The target is an MmcQ family protein from Kingella kingae.

Target sequence: MAGTTHRPTIWCIARIFVDKIPTYAVYRHSSNRKWFAIVMQIAGTQIGLDDVDNLAVVNVKLLPEWITQLSGQHGFAPAYHMNKKHWLSVRLDNTLPSSQIVDLLKTGFEQTR

Starting antibody Fv, numbered sequentially along each chain: VH: QVQLQESGPGLVKPSETLSLTCTVSGFSEDFFFDHWVRQAPGKGLEWLGVISNLGKANYNTPFTSRLTISVDTSKNQFSLKLSSVTAADTAVYYCARSGQLSSIHWGQGTLVTVSS VL: EIVLTQSPDFQSVTPKEKVTITCRASQSVDNYLHWYQQKPDQSPKLLIKHASELVSGIPSRFSGSGSGTDFTLTINSLEAEDAATYYCQQSDSYPFTFGQGTKLEIK

All structures and binding outcomes here are computed predictions, with no affinity measurements behind them.

## Round 1: VH D30S

What happens when VH Asp30, in CDR-H1, becomes serine?

The substitution is expected to help. The aspartate sits against the target's Asp103, bringing two negative charges together, whereas serine forms a hydrogen bond with it. Relief of that repulsion is a plausible explanation in this setting. This variant becomes the current lead.

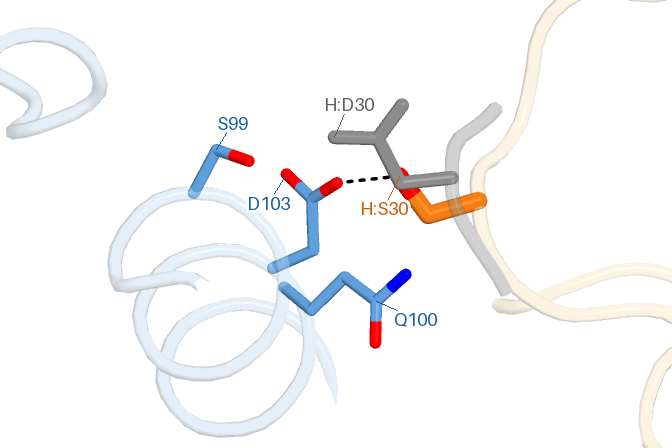
VH D30S, with the old side chain in gray, the new one in orange, and target Ser99, Gln100 and Asp103 in blue. In every panel, a dashed line is a polar contact in that particular model; some don't hold up in repeat predictions, and the text doesn't count them.

## Round 2: VH K56N

How does asparagine compare with VH Lys56 in CDR-H2?

It is expected to hurt, so lysine stays. Lysine hydrogen-bonds to the backbone of target Thr68 and Ser71 and rests against Gln69. The shorter asparagine instead bonds with target Gln69 and touches Gln73, an exchange that appears unfavorable here.

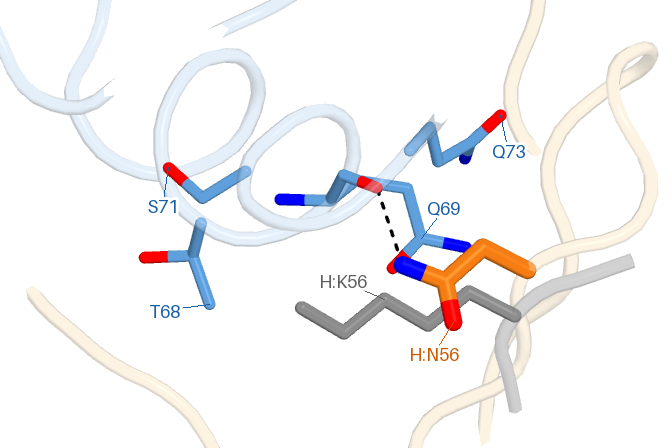
VH K56N beside target Thr68, Gln69, Ser71 and Gln73.

## Round 3: VL D30E

What does lengthening VL Asp30 to glutamate do in CDR-L1?

Predicted binding improves, and D30E joins the current lead. Both acids form a salt bridge with target Lys85, but glutamate also hydrogen-bonds to neighboring His86. Its extra methylene probably provides the reach to engage both loop residues.

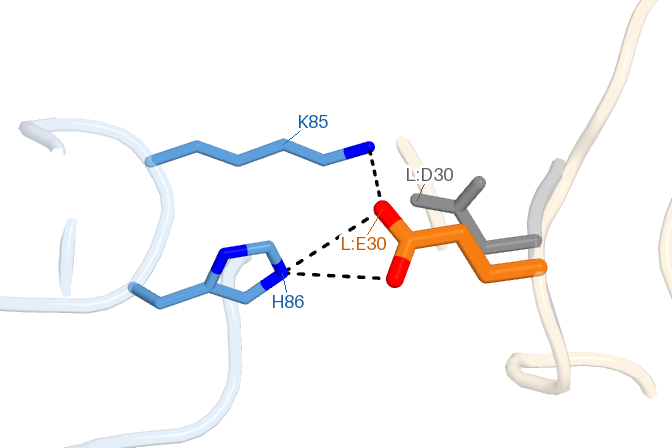
VL D30E beside target Lys85 and His86.

## Round 4: VH F33Y and VL E30N

How does tyrosine at VH 33 in CDR-H1 fare alongside asparagine at VL 30?

The pair is expected to hurt and is set aside. VH Phe33 lies against target Trp66 and Gln69; tyrosine keeps the Trp66 contact and hydrogen-bonds to target Glu65. VL Asn30 only grazes target Lys85, losing the salt bridge and the His86 bond. That loss may be responsible, but neither substitution is tested alone.

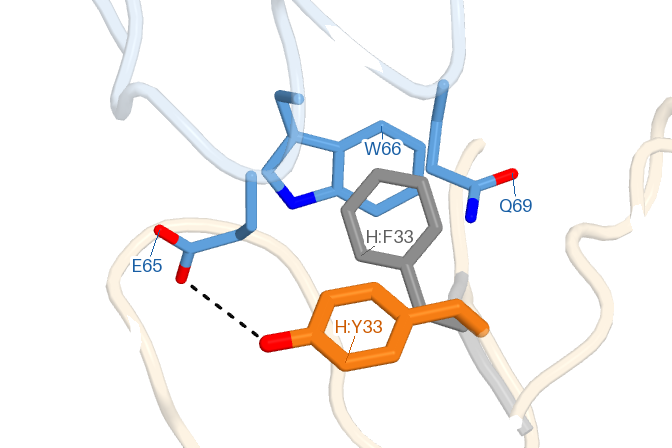
VH F33Y near target Glu65, Trp66 and Gln69.

## Round 5: VH V50N and VL E30L

What follows from asparagine at VH 50 in CDR-H2 together with leucine at VL 30?

Predicted binding falls sharply, and neither is kept. VH Val50 brushes target Gln69, while asparagine finds no lasting partner. VL Leu30 touches target Lys85 but cannot reproduce glutamate's polar bonds. Losing those bonds and disturbing the antibody's own packing around VH 50 could both contribute.

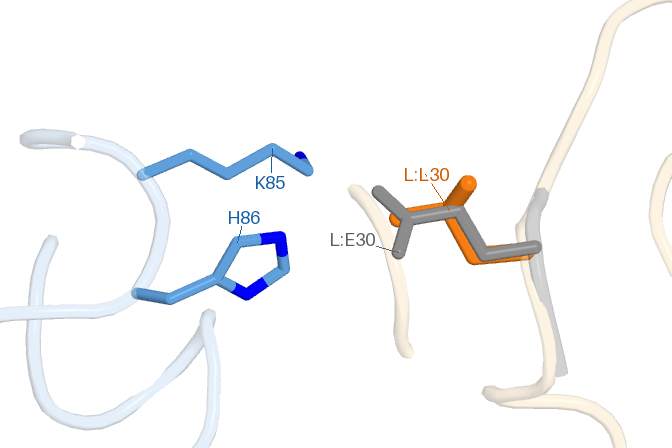
VL E30L next to target Lys85 and His86.

## Round 6: VH L54F

What is the effect of an aromatic ring in place of VH Leu54 in CDR-H2?

Little change in binding is expected, and leucine remains. Phenylalanine extends the contact with target Gln73 to Leu70 and Phe76. However, VH Phe31 loses its contact with target Leu70, so packing may simply be redistributed.

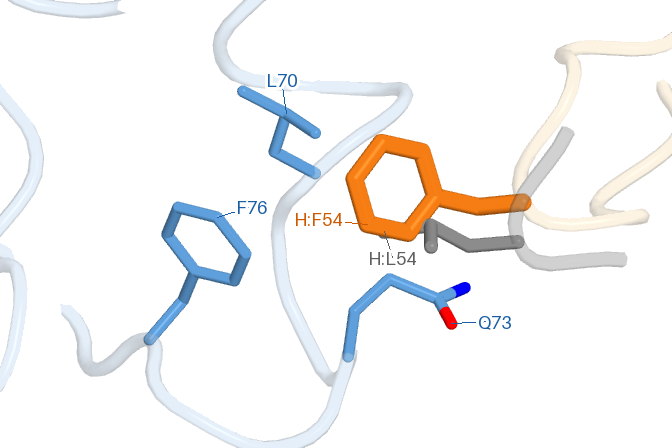
VH L54F with target Leu70, Gln73 and Phe76.

## Round 7: VL E30D and VL D92W

What if VL 30 returns to aspartate while VL Asp92, in CDR-L3, becomes tryptophan?

Together they are expected to hurt, leaving the current lead in place. Both salt bridges to target Lys85 disappear, and VL Asp30 only skims target His86. Tryptophan lies against target Pro64 and Lys85 and bonds to the latter through its backbone, which apparently does not replace the charge pairing.

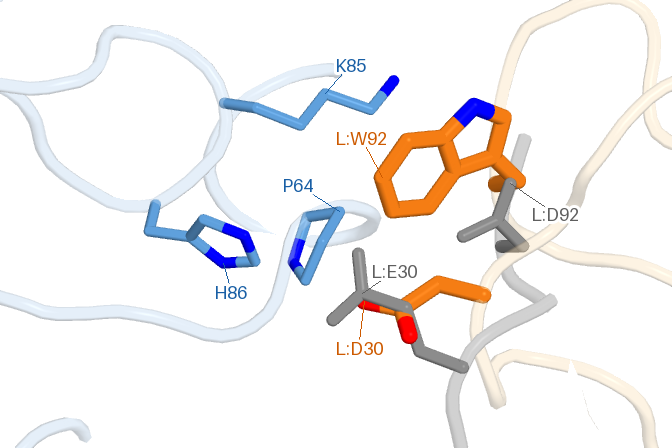
VL D92W and E30D near target Pro64, Lys85 and His86.

## Round 8: VL E30W

How does tryptophan perform at VL 30?

A loss of binding is predicted, so glutamate stays. The ring covers target Lys85 and His86 but gives up the salt bridge and hydrogen bond. This single substitution suggests that the loop rewards a well-placed charge more than bulk.

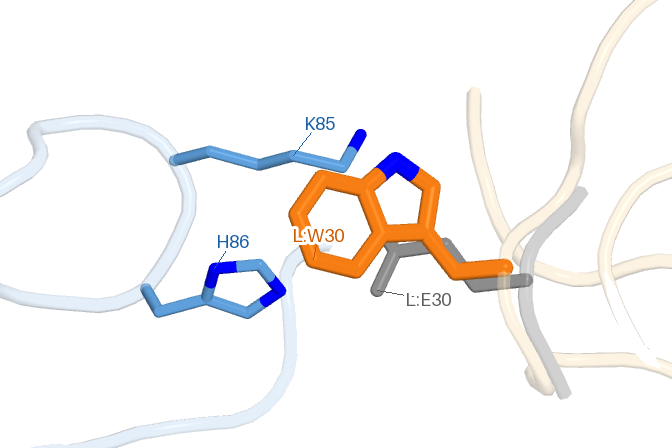
VL E30W alongside target Lys85 and His86.

## Round 9: VH F33E

What does an acid do in place of VH Phe33?

The expected effect is neutral, and it is not carried forward. Glutamate keeps the contact with target Trp66, loses Gln69 and approaches the like-charged Glu65. The contacts do not clearly explain why this is tolerated, but an aromatic ring seems unnecessary here.

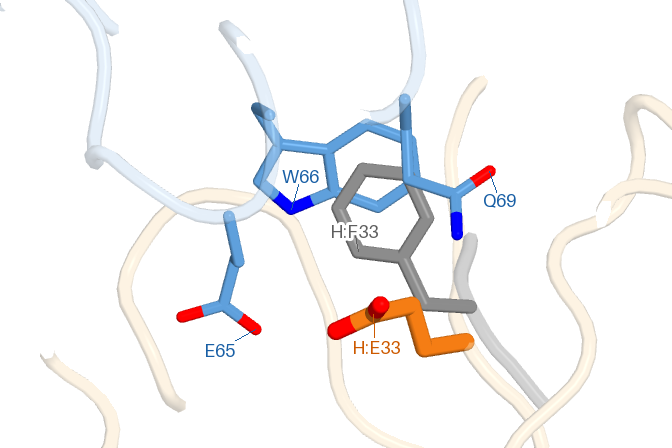
VH F33E beside target Glu65, Trp66 and Gln69.

## Round 10: VL S91Y

How does the design respond when VL Ser91, in CDR-L3, becomes tyrosine?

Predicted binding holds about level, and serine is retained. Its hydrogen bond to target Glu65 vanishes in the variant, where tyrosine makes no consistent target contact. VH His35 picks up a bond to the same glutamate, possibly compensating.

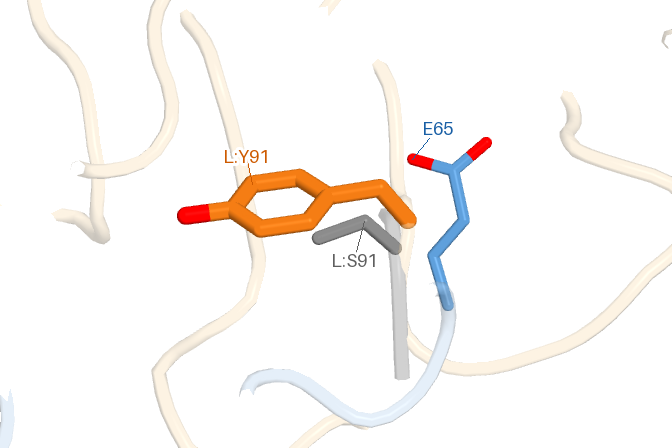
VL S91Y with target Glu65.

## Round 11: VH L54F and VH K56G

What comes of pairing phenylalanine at VH 54 with glycine at VH 56?

The combination is expected to make little difference, so the current lead stands. Glycine gives up lysine's bonds to the backbone of target Thr68 and Ser71, while phenylalanine spreads from target Gln73 onto Gln69 and Leu70. VL Tyr94 also gains a bond to the backbone of target Glu65. These gains may offset the loss, so lysine's bonds do not look indispensable.

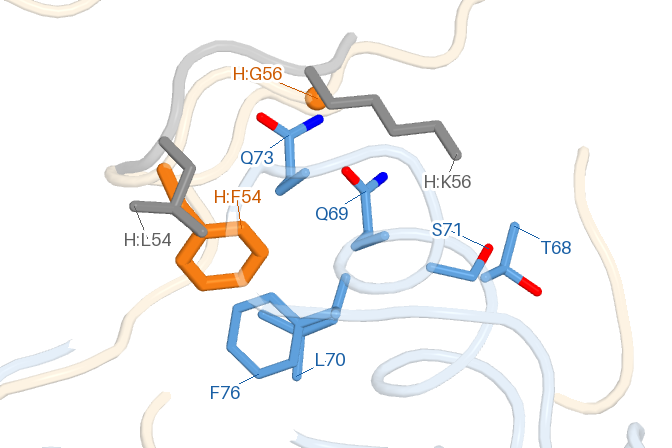
VH L54F and K56G among target Thr68, Gln69, Leu70, Ser71, Gln73 and Phe76.

## Round 12: VH S30H and VH K56T

Where do histidine at VH 30 and threonine at VH 56 leave the design?

They are expected to hurt, and both are dropped. Histidine, like serine, hydrogen-bonds to target Asp103. Threonine trades lysine's bonds for ones to target Gln73 and the Gln69 backbone. The shift resembles that of K56N, although histidine's added bulk could also matter.

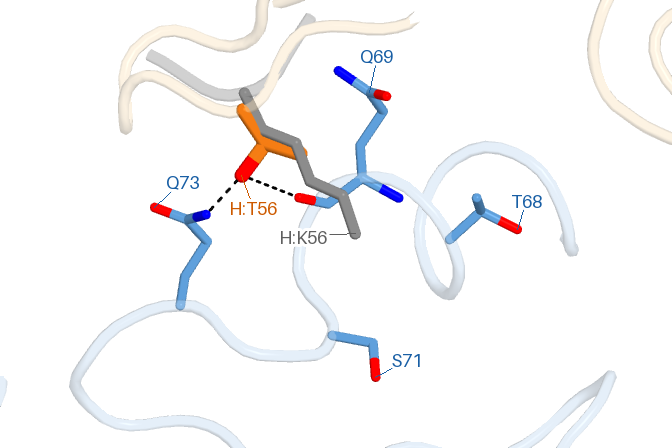
VH K56T near target Thr68, Gln69, Ser71 and Gln73.

## Round 13: VH F33L and VH Q100L

What happens when leucine replaces both VH Phe33 and, in CDR-H3, VH Gln100?

This pair is expected to help, and both enter the current lead. VH Leu33 keeps the contacts with target Trp66 and Gln69 and adds Glu65. VH Leu100 loses glutamine's hydrogen bond to target Thr107, but still touches Trp66 and Thr107 and now reaches Asp103 and Leu104. A nonpolar side chain plausibly suits the target's Trp66 and Leu104 patch, though the benefit cannot be assigned to either leucine alone.

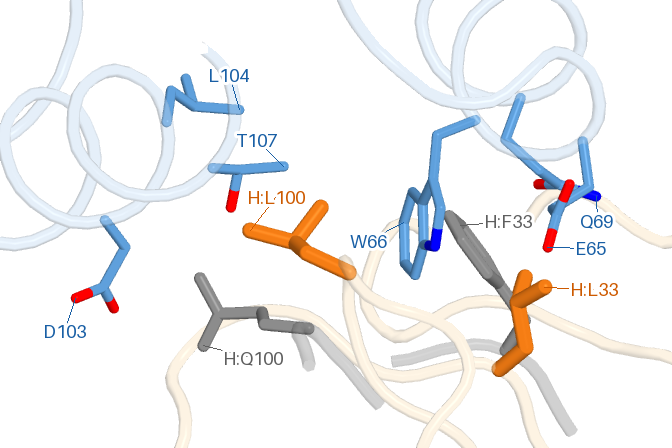
VH Q100L and F33L with target Glu65, Trp66, Gln69, Asp103, Leu104 and Thr107.

## Round 14: VL S52T

What does threonine change at VL Ser52 in CDR-L2?

No appreciable effect on binding is predicted, and serine stays. Neither residue maintains contact with the target, which probably explains the indifference.

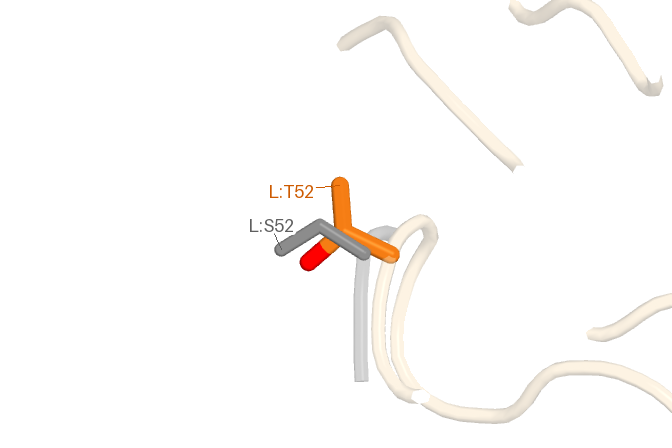
VL S52T, with no target residue near enough to be drawn.

## Round 15: VH S30D

How does aspartate fare on returning to VH 30?

Binding is expected to stay about the same, and the current lead keeps serine. Aspartate loses the hydrogen bond to target Asp103 and rests against target Gln100. The close pairing of like charges seen in round 1 does not recur, suggesting that aspartate's cost depends on its surroundings.

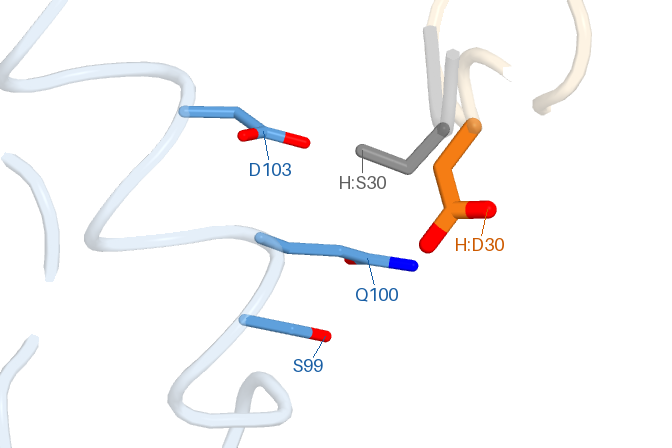
VH S30D beside target Ser99, Gln100 and Asp103.

## What the target wants from a binder

The best design overall comes from round 13 and carries VH D30S, F33L and Q100L with VL D30E. It is predicted to bind far better than the start, with a confidently modelled interface.

Final sequence: VH: QVQLQESGPGLVKPSETLSLTCTVSGFSESFFLDHWVRQAPGKGLEWLGVISNLGKANYNTPFTSRLTISVDTSKNQFSLKLSSVTAADTAVYYCARSGLLSSIHWGQGTLVTVSS VL: EIVLTQSPDFQSVTPKEKVTITCRASQSVENYLHWYQQKPDQSPKLLIKHASELVSGIPSRFSGSGSGTDFTLTINSLEAEDAATYYCQQSDSYPFTFGQGTKLEIK

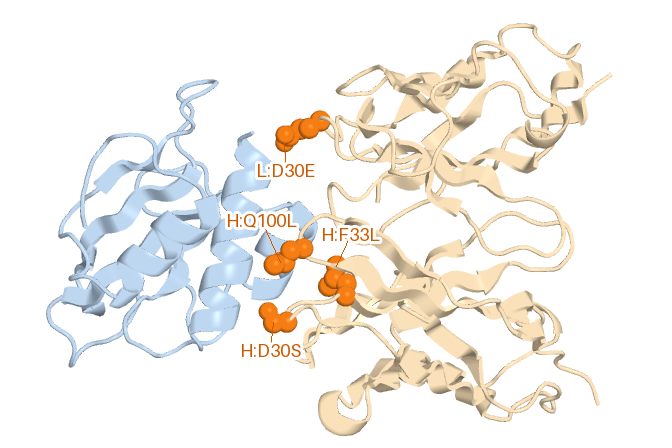
The whole final complex, with the target in pale blue, the binder in pale orange and side chains that differ from the start as orange spheres.

The predictions favor nonpolar side chains over the target's helices. VH Phe31 covers target Trp66, Leu70, Phe76 and Leu104, supported by the leucine pair at VH 33 and 100, while VH 54 accepts leucine or phenylalanine. VH Leu101, VL Tyr32 and VL Tyr94 add further contacts, although, like VH Phe31, they are never varied.

Around this core, the models favor matched polar groups: glutamate at VL 30 and aspartate at VL 92 facing target Lys85, and a small hydrogen-bonding residue at VH 30 facing target Asp103. No tested replacement improves on VH Lys56, whereas the bond from VL Ser91 to target Glu65 appears dispensable.

The predictions argue against shortening or neutralizing VL Glu30, placing asparagine at VH 56, or holding an acid directly against target Asp103. They also give no support for trading the salt bridges to target Lys85 for bulky packing.